User: What is the target here, and what do we start from? I have these two sequences.
Target, the flagellar protein FlgN from Bacillota: MGDMHLQVDILVEALEKKKVLLEEILDYSKEQSNLLMKEDFNTTSFNNIMSNKQIRIDKLIQIDEGFESAFDRIKSTLKAQPSLYKEAIEKMKQHITEVSDLGVEIQVTEMRNKQRFDLKSQNIKGDVKNFRNQRTAVSSYHNNYNKQKKADQPHFFDSKK
Starting binder, a 63-residue minibinder: DRYDRYQRRLQRVLLRSMEQMVRALDDFLSDDDDDDDDEVVKLLKKQAIFRSMEAQQKRISRR

The predicted pose of the binder on its target:
């Protein structure tokens, strides 16, 4: 029985680690948003942040690969004895909700970053058609999807090998 | 573009992670509680919003 409680605790901890990684990715995406709002766009800083985000993405993949197998090992026990594991199940439900909310917020921030990046690239290439399509979509969601700040899309030049 | 590749990779990882969590939550809760069914529905709605935003970005990027 201690072994099953340990396996459940490992799952709860994995969800907590996911939450922390997603919070870091969101913070990095917000830093990229701030860089895109500056008139003098610092591509070196933008690319460094991208590398930090990639490290976090790699860790998320590792956690996700282990999560499904670990959950499969314990799920019938949790279903058979839900009262015995009630606290852990409620923690898992809370963490799942928090991780999903972070995922949506990261996507909203990345969508704004993409739009601002395209606008800066559009000034270089003069592609008015793409700019018009993005502006029409964004303005109708200002209150619901955007919190306070809009972001233009950045451009990215470096890939570290 | 390399930035577009990073965004698509991040979006795929997040969507796959959300799909895992929907399955886990559904397995925890499907037979026991109406409030738990509401949590699964909320999560499915968040997934749908995520997929909608991803699809819009892909249309804009590829065109």
């Amino acid at each position: 029985m201690g072994d099953m409680h340990l396996q459940v605790d490992i799952l709860v901890e994995a969800l907590e680690k996911k939450k922390v990684l997603l919070e870091e990715i969101l913070d990095y995406s917000k830093e990229q948003s701030n860089l895109l709002m500056k008139e003098d766009f610092n591509t070196t800083s933008f690319n460094n942040i991208m590398s930090n985000k990639q490290i976090r993405i790699d860790k998320l993949i590792q956690i996700d690969e282990g999560f499904e197998s670990a959950f499969d090992r314990i799920k019938s026990t949790l279903k058979a004895q839900p009262s015995l594991y009630k606290e852990a199940i409620e923690k898992m439900k809370q963490h799942i909700t928090e991780v999903s909310d972070l995922g949506v917020e990261i996507q909203v921030t990345e969508m704004r970053n993409k739009q601002r990046f395209d606008l800066k690239s559009q000034n270089i290439k003069g592609d008015v058609k793409n700019f018009r399509n993005q502006r029409t979509a964004v303005s109708s969601y200002h209150n619901n999807y955007n919190k306070q700040k809009k972001a233009d899309q950045p451009h990215f030049f470096d890939s570290k090998k | 573009d390399r930035y577009d590749r990073y965004q698509r990779r991040l979006q795929r990882v997040l969507l796959r992670s959300m799909e895992q969590m929907v399955r886990a939550l559904d397995d925890f809760l499907s037979d026991d509680d109406d409030d738990d069914d509401d949590e699964v529905v909320k999560l499915l709605k968040k997934q749908a919003i995520f997929r909608s935003m991803e699809a819009q970005q892909k249309r804009i990027s590829r065109r």

Model: FlgN is best known as a chaperone for flagellar hook-filament junction proteins, and the sequence may be one domain of it. One caution covers everything below: structures and outcomes alike are computed, not measured at the bench.

User: What does the binding site look like?

Model: It is a helical surface with a greasy core and a charged rim. The target's F46, M50, I57, L60, I61, F67, F71, M92, I96 and M111 supply the grease, while K75, K93, K114, D58, E68 and D101 supply the charge. The binder lays two helices on it, joined by an acidic stretch. Each trial changes the working design, meaning the best one so far.

User: Start with F28, in the binder's helix 1, which sits against the target's F71, L78 and M92. So if I introduce F28L, does binding go down?

Model: No, predicted binding goes up, and F28L joins the working design. L28 keeps F71 and M92, gives up L78, and adds the target's I89 and K93. Binder D36 loses its salt bridge with K93. A likely reason is that a smaller greasy side chain still suits this oily patch.

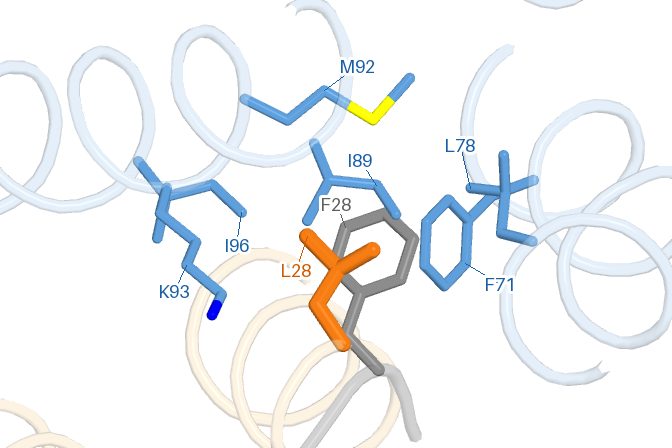
Close-up of F28L, with the old side chain in gray, the new one in orange and the target's F71, L78, I89, M92, K93 and I96 in blue. These views use one predicted model apiece and draw its polar contacts as dashes; the text follows the consensus of the predictions, so the two can differ.

User: Next is D27, the residue before it. It makes a salt bridge with the target's K75 and leans on F71, but lies near D72, another negative charge. D27F: keep or toss, binding-wise?

Model: Either. Predicted binding is about the same, so the working design keeps D27. F27 rests on the target's F71, K75, L78 and K79, and the binder's S30 and D31 pick up polar contacts with K79. Greasy contact probably makes up for the lost salt bridge.

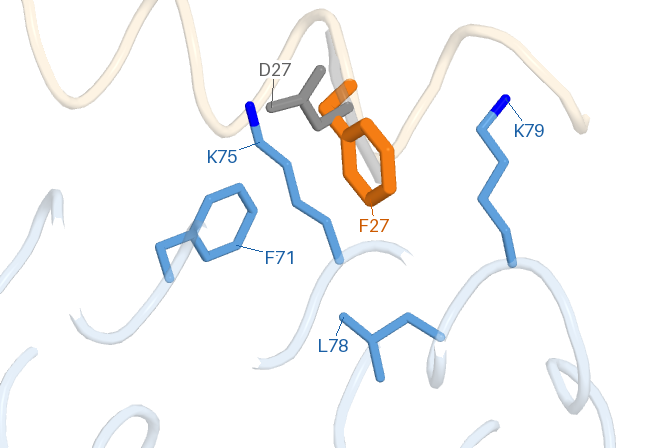
Close-up of D27F with the target's F71, K75, L78 and K79.

User: Now a pair, V13W/K46Q. In helix 1, V13 touches the target's L60 and I61. In helix 2, K46 makes a salt bridge with D101 and touches V104. If V13W/K46Q were adopted, would it be worth keeping for binding purposes?

Model: No, predicted binding declines with it, and the working design stands. W13 spreads over the target's K18, L22, L60, I61 and D64, with hydrogen bonds to D64 and the backbone of L60. Q46 hydrogen-bonds to S100 and D101. Meanwhile, binder L14 loses I106. Uncharged Q46 can't form the salt bridge, which may hurt, but the pair doesn't show which mutation is to blame.

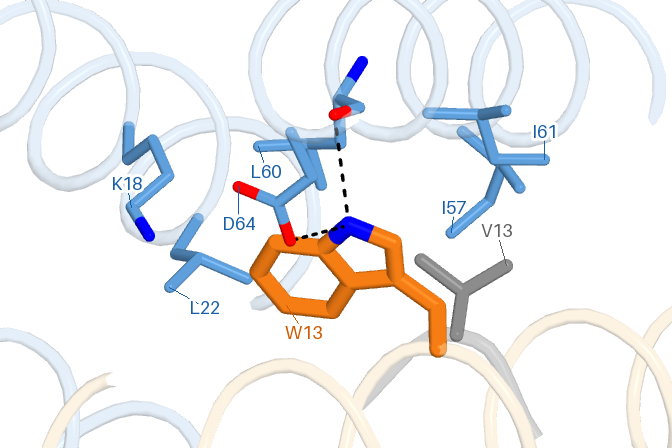
Close-up of V13W with the target's K18, L22, I57, L60, I61 and D64.

User: Staying in helix 1, L10 sits on the target's I57 and E110, and L14 on I106. How does L10F/L14D change affinity for the target?

Model: It probably lowers it, by a large margin, so neither mutation is carried forward. The model finds no placement of the altered binder that it trusts, so there are no new contacts to read. D14 would bring a negative charge to a spot that had held greasy I106, a plausible problem, but the trial can't separate it from L10F.

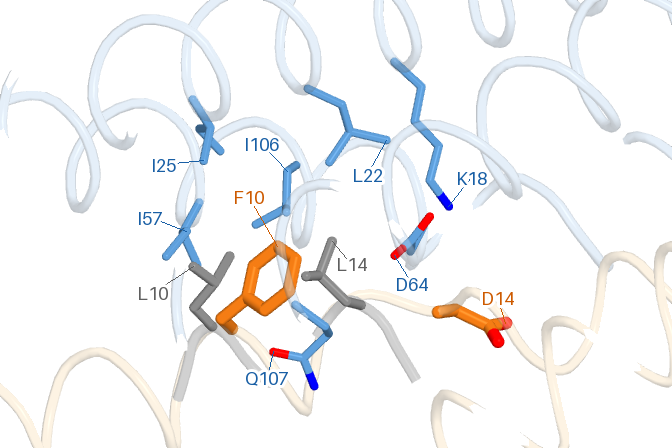
Close-up of L10F/L14D with the target's K18, L22, I25, I57, D64, I106 and Q107.

User: Two helix 2 residues at the margin, then. L43 only grazes the target's I96 and S100, and S61 only grazes K114. So if I introduce L43D/S61P, does binding go down?

Model: Yes, it drops in the prediction, and the working design is unchanged. Neither D43 nor P61 holds a lasting contact with the target. Elsewhere, binder Q11 loses Q107 and K46 loses V104, while S17 gains a hydrogen bond to D64. Those shifts don't fully explain the decline, and the two mutations can't be told apart.

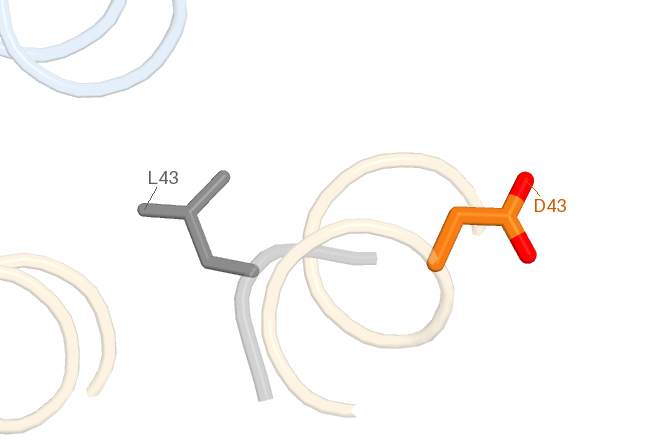
Close-up of L43D, with the old binder laid onto the new pose and no target residue near enough to draw.

User: Back to helix 1, where S17 hydrogen-bonds to the target's K18. S17I: keep or toss, binding-wise?

Model: Either. Binding is predicted to be unaffected, and S17 stays in the working design. I17 rests on the target's L60 instead. The binder's Q20 takes up a hydrogen bond to K18 but lets go of D64, and Y6 gains one to K53. Greasy and polar contacts seem to trade evenly here.

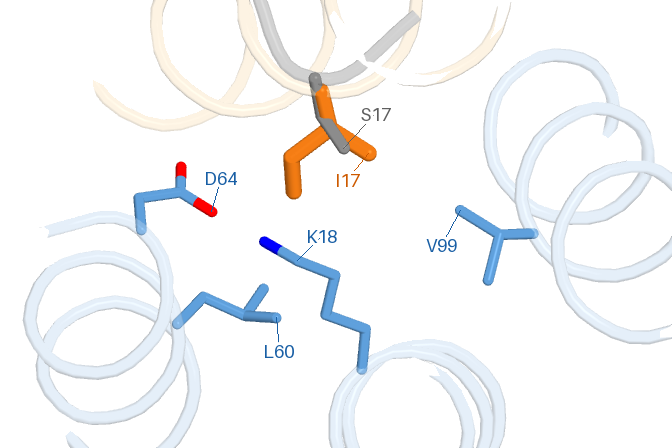
Close-up of S17I with the target's K18, L60, D64 and V99.

User: Y6, near the start of helix 1, touches the target's M50 and Q54. If Y6L were adopted, would it be worth keeping for binding purposes?

Model: Not especially; predicted binding barely changes, and the working design keeps Y6. L6 still covers M50 and Q54 and adds the target's I57. Binder R9 also reaches I57, while Y3 slips off K114. This patch probably accepts a greasy side chain with or without an aromatic ring.

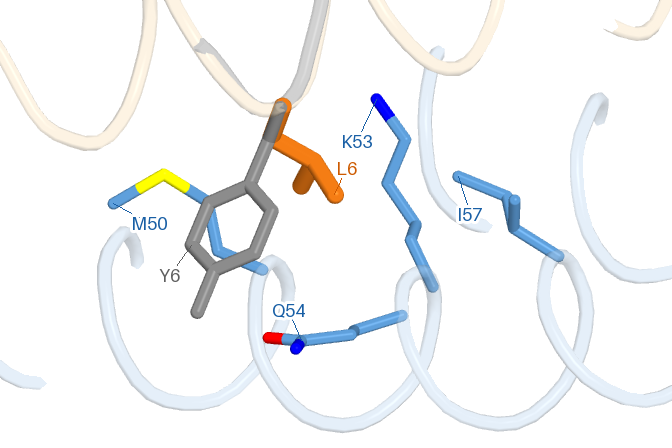
Close-up of Y6L with the target's M50, K53, Q54 and I57.

User: Let's return to S17 and its hydrogen bond to the target's K18, this time with a smaller greasy residue. How does S17V change affinity for the target?

Model: It probably leaves it unchanged, so S17 stays again. V17 merely brushes the target's K18, D64 and V99. As with I17, binder Q20 gains a hydrogen bond to K18 and loses D64. Q11 also loses its hydrogen bond to Q107, and A24 gains I96. Q20's new bond to K18 may help cover for the missing serine.

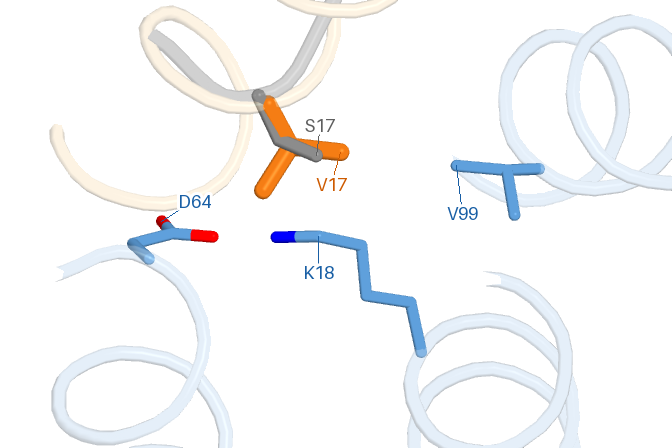
Close-up of S17V with the target's K18, D64 and V99.

User: M21, one helical turn further on, has a broad greasy footprint on the target's L15, F67, I96 and V99. So if I introduce M21G, does binding go down?

Model: No, it goes up in the prediction, and M21G joins F28L in the working design. G21 itself does little more than skim I96. Around it, binder R16 reaches D64, M18 reaches S100, and S17 swaps its hydrogen bond from K18 to D64, while L28 loses K93. These contacts don't clearly account for the gain. Glycine usually loosens a helix, so the result calls for some caution.

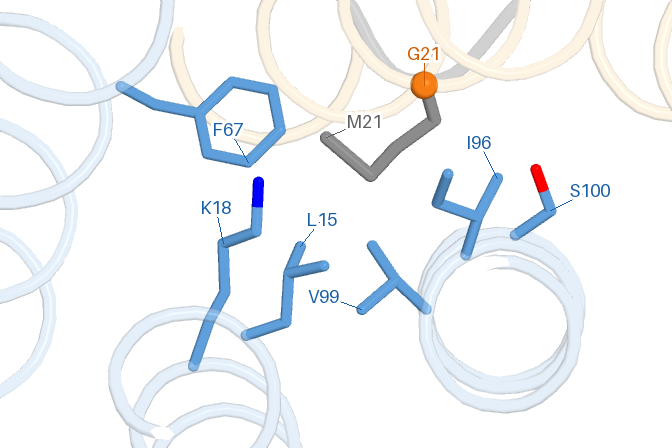
Close-up of M21G with the target's L15, K18, F67, I96, V99 and S100.

User: In helix 2, I60 has no lasting contact with the target. I60F: keep or toss, binding-wise?

Model: Either. Binding is predicted to stay about level, so I60 remains. F60 finds no lasting contact either, and the one change noted is binder R16 losing D64. A bigger greasy side chain probably adds little where it doesn't meet the target.

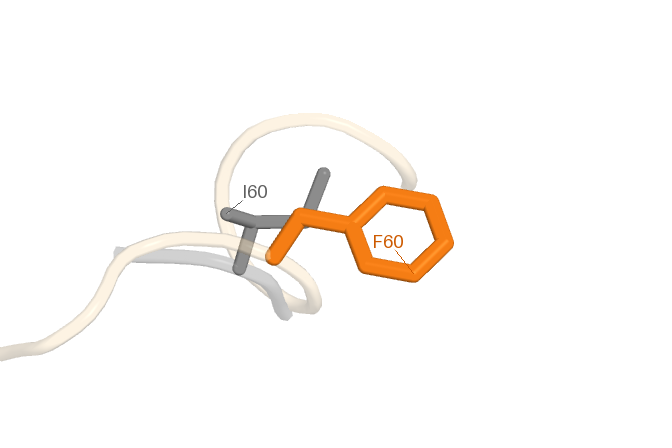
Close-up of I60F, with no target residue near enough to draw.

User: Another pair, V13T/S52G. V13 now touches the target's I57, L60 and I61, and S52 in helix 2 touches nothing lasting. If V13T/S52G were adopted, would it be worth keeping for binding purposes?

Model: Not especially; predicted binding barely changes, and the working design stays put. T13 keeps I57 and L60 but loses I61, G52 still has no lasting contact, and binder Q20 comes off E68. Threonine is close to valine in size, which may be why position 13 tolerates it in this pairing.

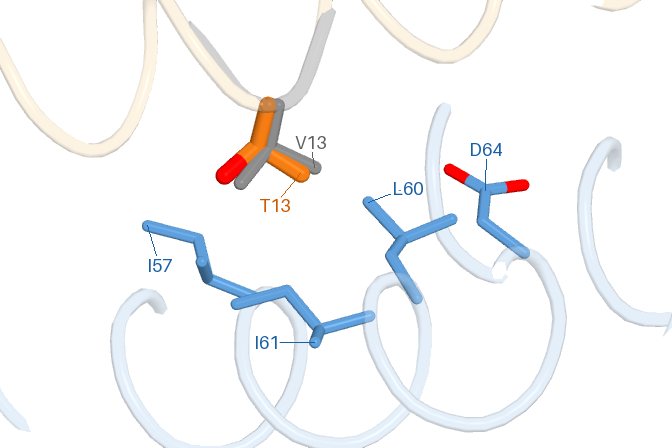
Close-up of V13T with the target's I57, L60, I61 and D64.

User: At the very start of helix 1, R2 lies against the target's M50. How does R2A change affinity for the target?

Model: It probably leaves it unchanged, and R2 stays. A2 is too small to keep a lasting contact. Binder V13 also loses I57, and M18 loses G103. The arginine's single contact probably contributes little.

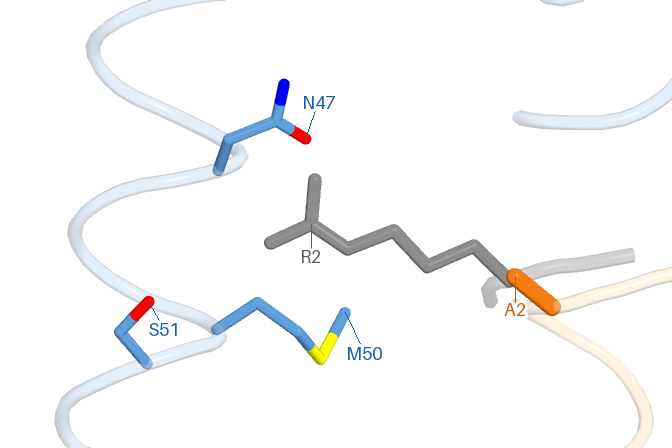
Close-up of R2A with the target's N47, M50 and S51.

User: Next come two neighbors in helix 1. A24 touches the target's F67 and F71, and L25 touches K93. So if I introduce A24T/L25Y, does binding go down?

Model: No, predicted binding goes up, and both mutations join the working design. T24 keeps F67 and F71 and adds the target's I96, while Y25 keeps K93 and also adds I96. Binder S17 regains K18 and L28 regains K93, though R16 loses D64, Q20 loses E68 and L28 loses L78. The larger side chains probably help by covering more of I96, but the credit can't be divided between them.

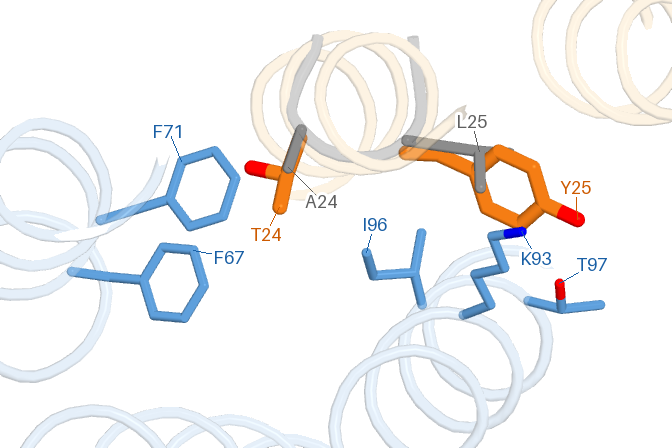
Close-up of A24T/L25Y with the target's F67, F71, K93, I96 and T97.

User: Now K46 by itself. It makes a salt bridge with the target's D101 and touches S100 and V104. K46A: keep or toss, binding-wise?

Model: Toss; binding worsens in the prediction, and K46 stays. A46 has no lasting contact. Binder D37 gains a salt bridge with K93 and Q47 takes up S100, but L10 loses I25, Q11 loses its hydrogen bond to Q107, and Q20 loses K18. The likely cost is the positive charge that had paired with D101.

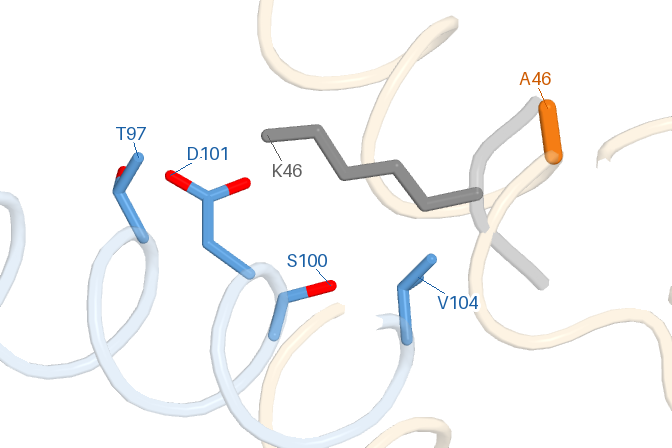
Close-up of K46A with the target's T97, S100, D101 and V104.

User: Q20, in helix 1, hydrogen-bonds to the target's K18 and to the backbone of D64, and touches F67. If Q20L were adopted, would it be worth keeping for binding purposes?

Model: Not especially; binding is predicted to barely change, and Q20 stays. L20 gives up both hydrogen bonds but lies against the target's D64, F67 and E68, and binder D27 gains a salt bridge with K79. Added greasy contact probably offsets the lost polar contact.

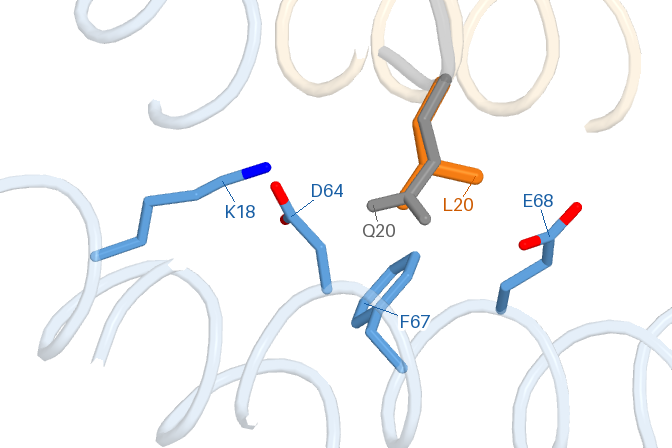
Close-up of Q20L with the target's K18, D64, F67 and E68.

User: Suppose the same mutation comes with one in helix 2, at Q57, which just grazes the target's M111 and K114. How does Q20L/Q57F change affinity for the target?

Model: It probably leaves it unchanged, and the working design keeps both glutamines. L20 makes the same contacts as when alone, and F57 settles on M111 and K114. Binder I60 also meets K114 and D27 meets K79, but R2 loses S51 and Y3 loses K114. Gains and losses appear to balance.

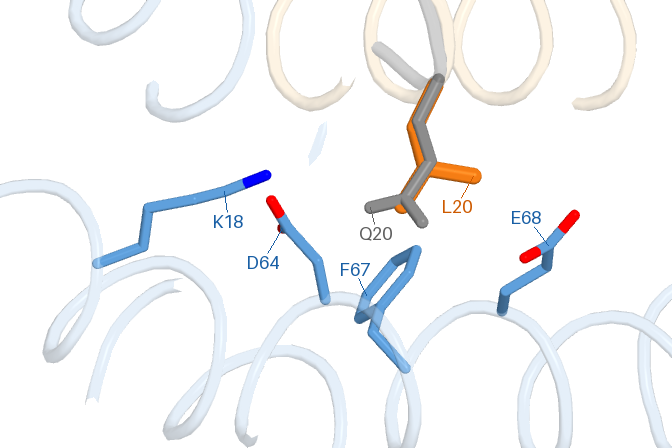
Close-up of Q20L, from the trial of Q20L/Q57F, with the target's K18, D64, F67 and E68.

User: And Q57 alone, from the same grazing contact with the target's M111 and K114? So if I introduce Q57F, does binding go down?

Model: No, it holds steady in the prediction, and Q57 stays. F57 again rests on M111 and K114. However, binder Y3 loses K114 and its hydrogen bond to E110, and R2 loses S51. What the aromatic ring gains is probably paid back by Y3.

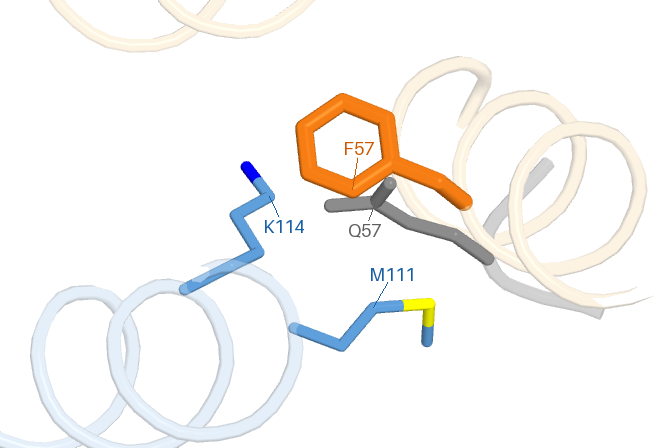
Close-up of Q57F with the target's M111 and K114.

User: That is the last trial. Which design comes out on top?

Model: The working design as it now stands, carrying M21G, A24T, L25Y and F28L. It is predicted to bind far better than the starting binder.
Final design: DRYDRYQRRLQRVLLRSMEQGVRTYDDLLSDDDDDDDDEVVKLLKKQAIFRSMEAQQKRISRR

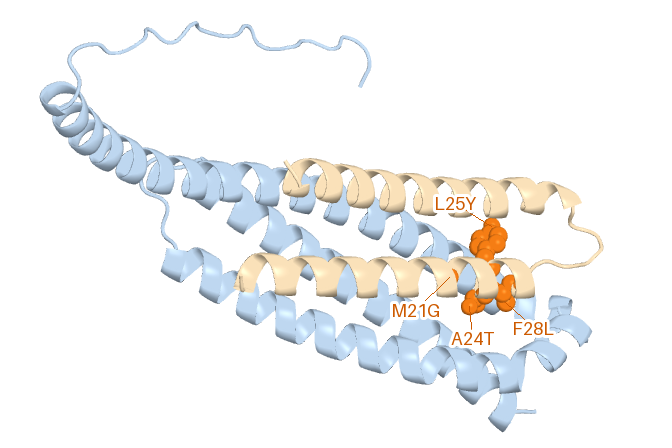
The whole final complex, with the target in pale blue, the binder in pale orange and the side chains that differ from the start as orange spheres.

User: So what does this target want from a binder?

Model: The predictions favor a helix 1 that lays greasy and aromatic side chains along the target's oily strip: Y3 and Y6 on M50, L10 and V13 on I57, T24 and L28 on F71, and Y25 on I96. Helix 2 adds F50 and M53 around Q107. At 28, leucine is favored over phenylalanine. The gain at 24 and 25 belongs to the pair, and the gain from glycine at 21 remains unexplained.

Charges should oppose the target's. In the final model D4 faces K114, R9 faces D58, R23 faces E68 and D36 faces K93, though none of these four is tested by mutation. K46 facing D101 is the best supported: alanine alone is predicted to hurt, and glutamine also sits in a losing pair.

Several positions look forgiving. Position 6 takes tyrosine or leucine, 17 takes serine, isoleucine or valine, 20 takes glutamine or leucine, and 27 takes aspartate or phenylalanine. Mutations at 2, 57 and 60 change little.

What to avoid is losing the positive charge at 46. More tentatively, since each was tried only within a pair, it also seems wise to avoid tryptophan at 13, phenylalanine at 10, and aspartate at 14 or 43.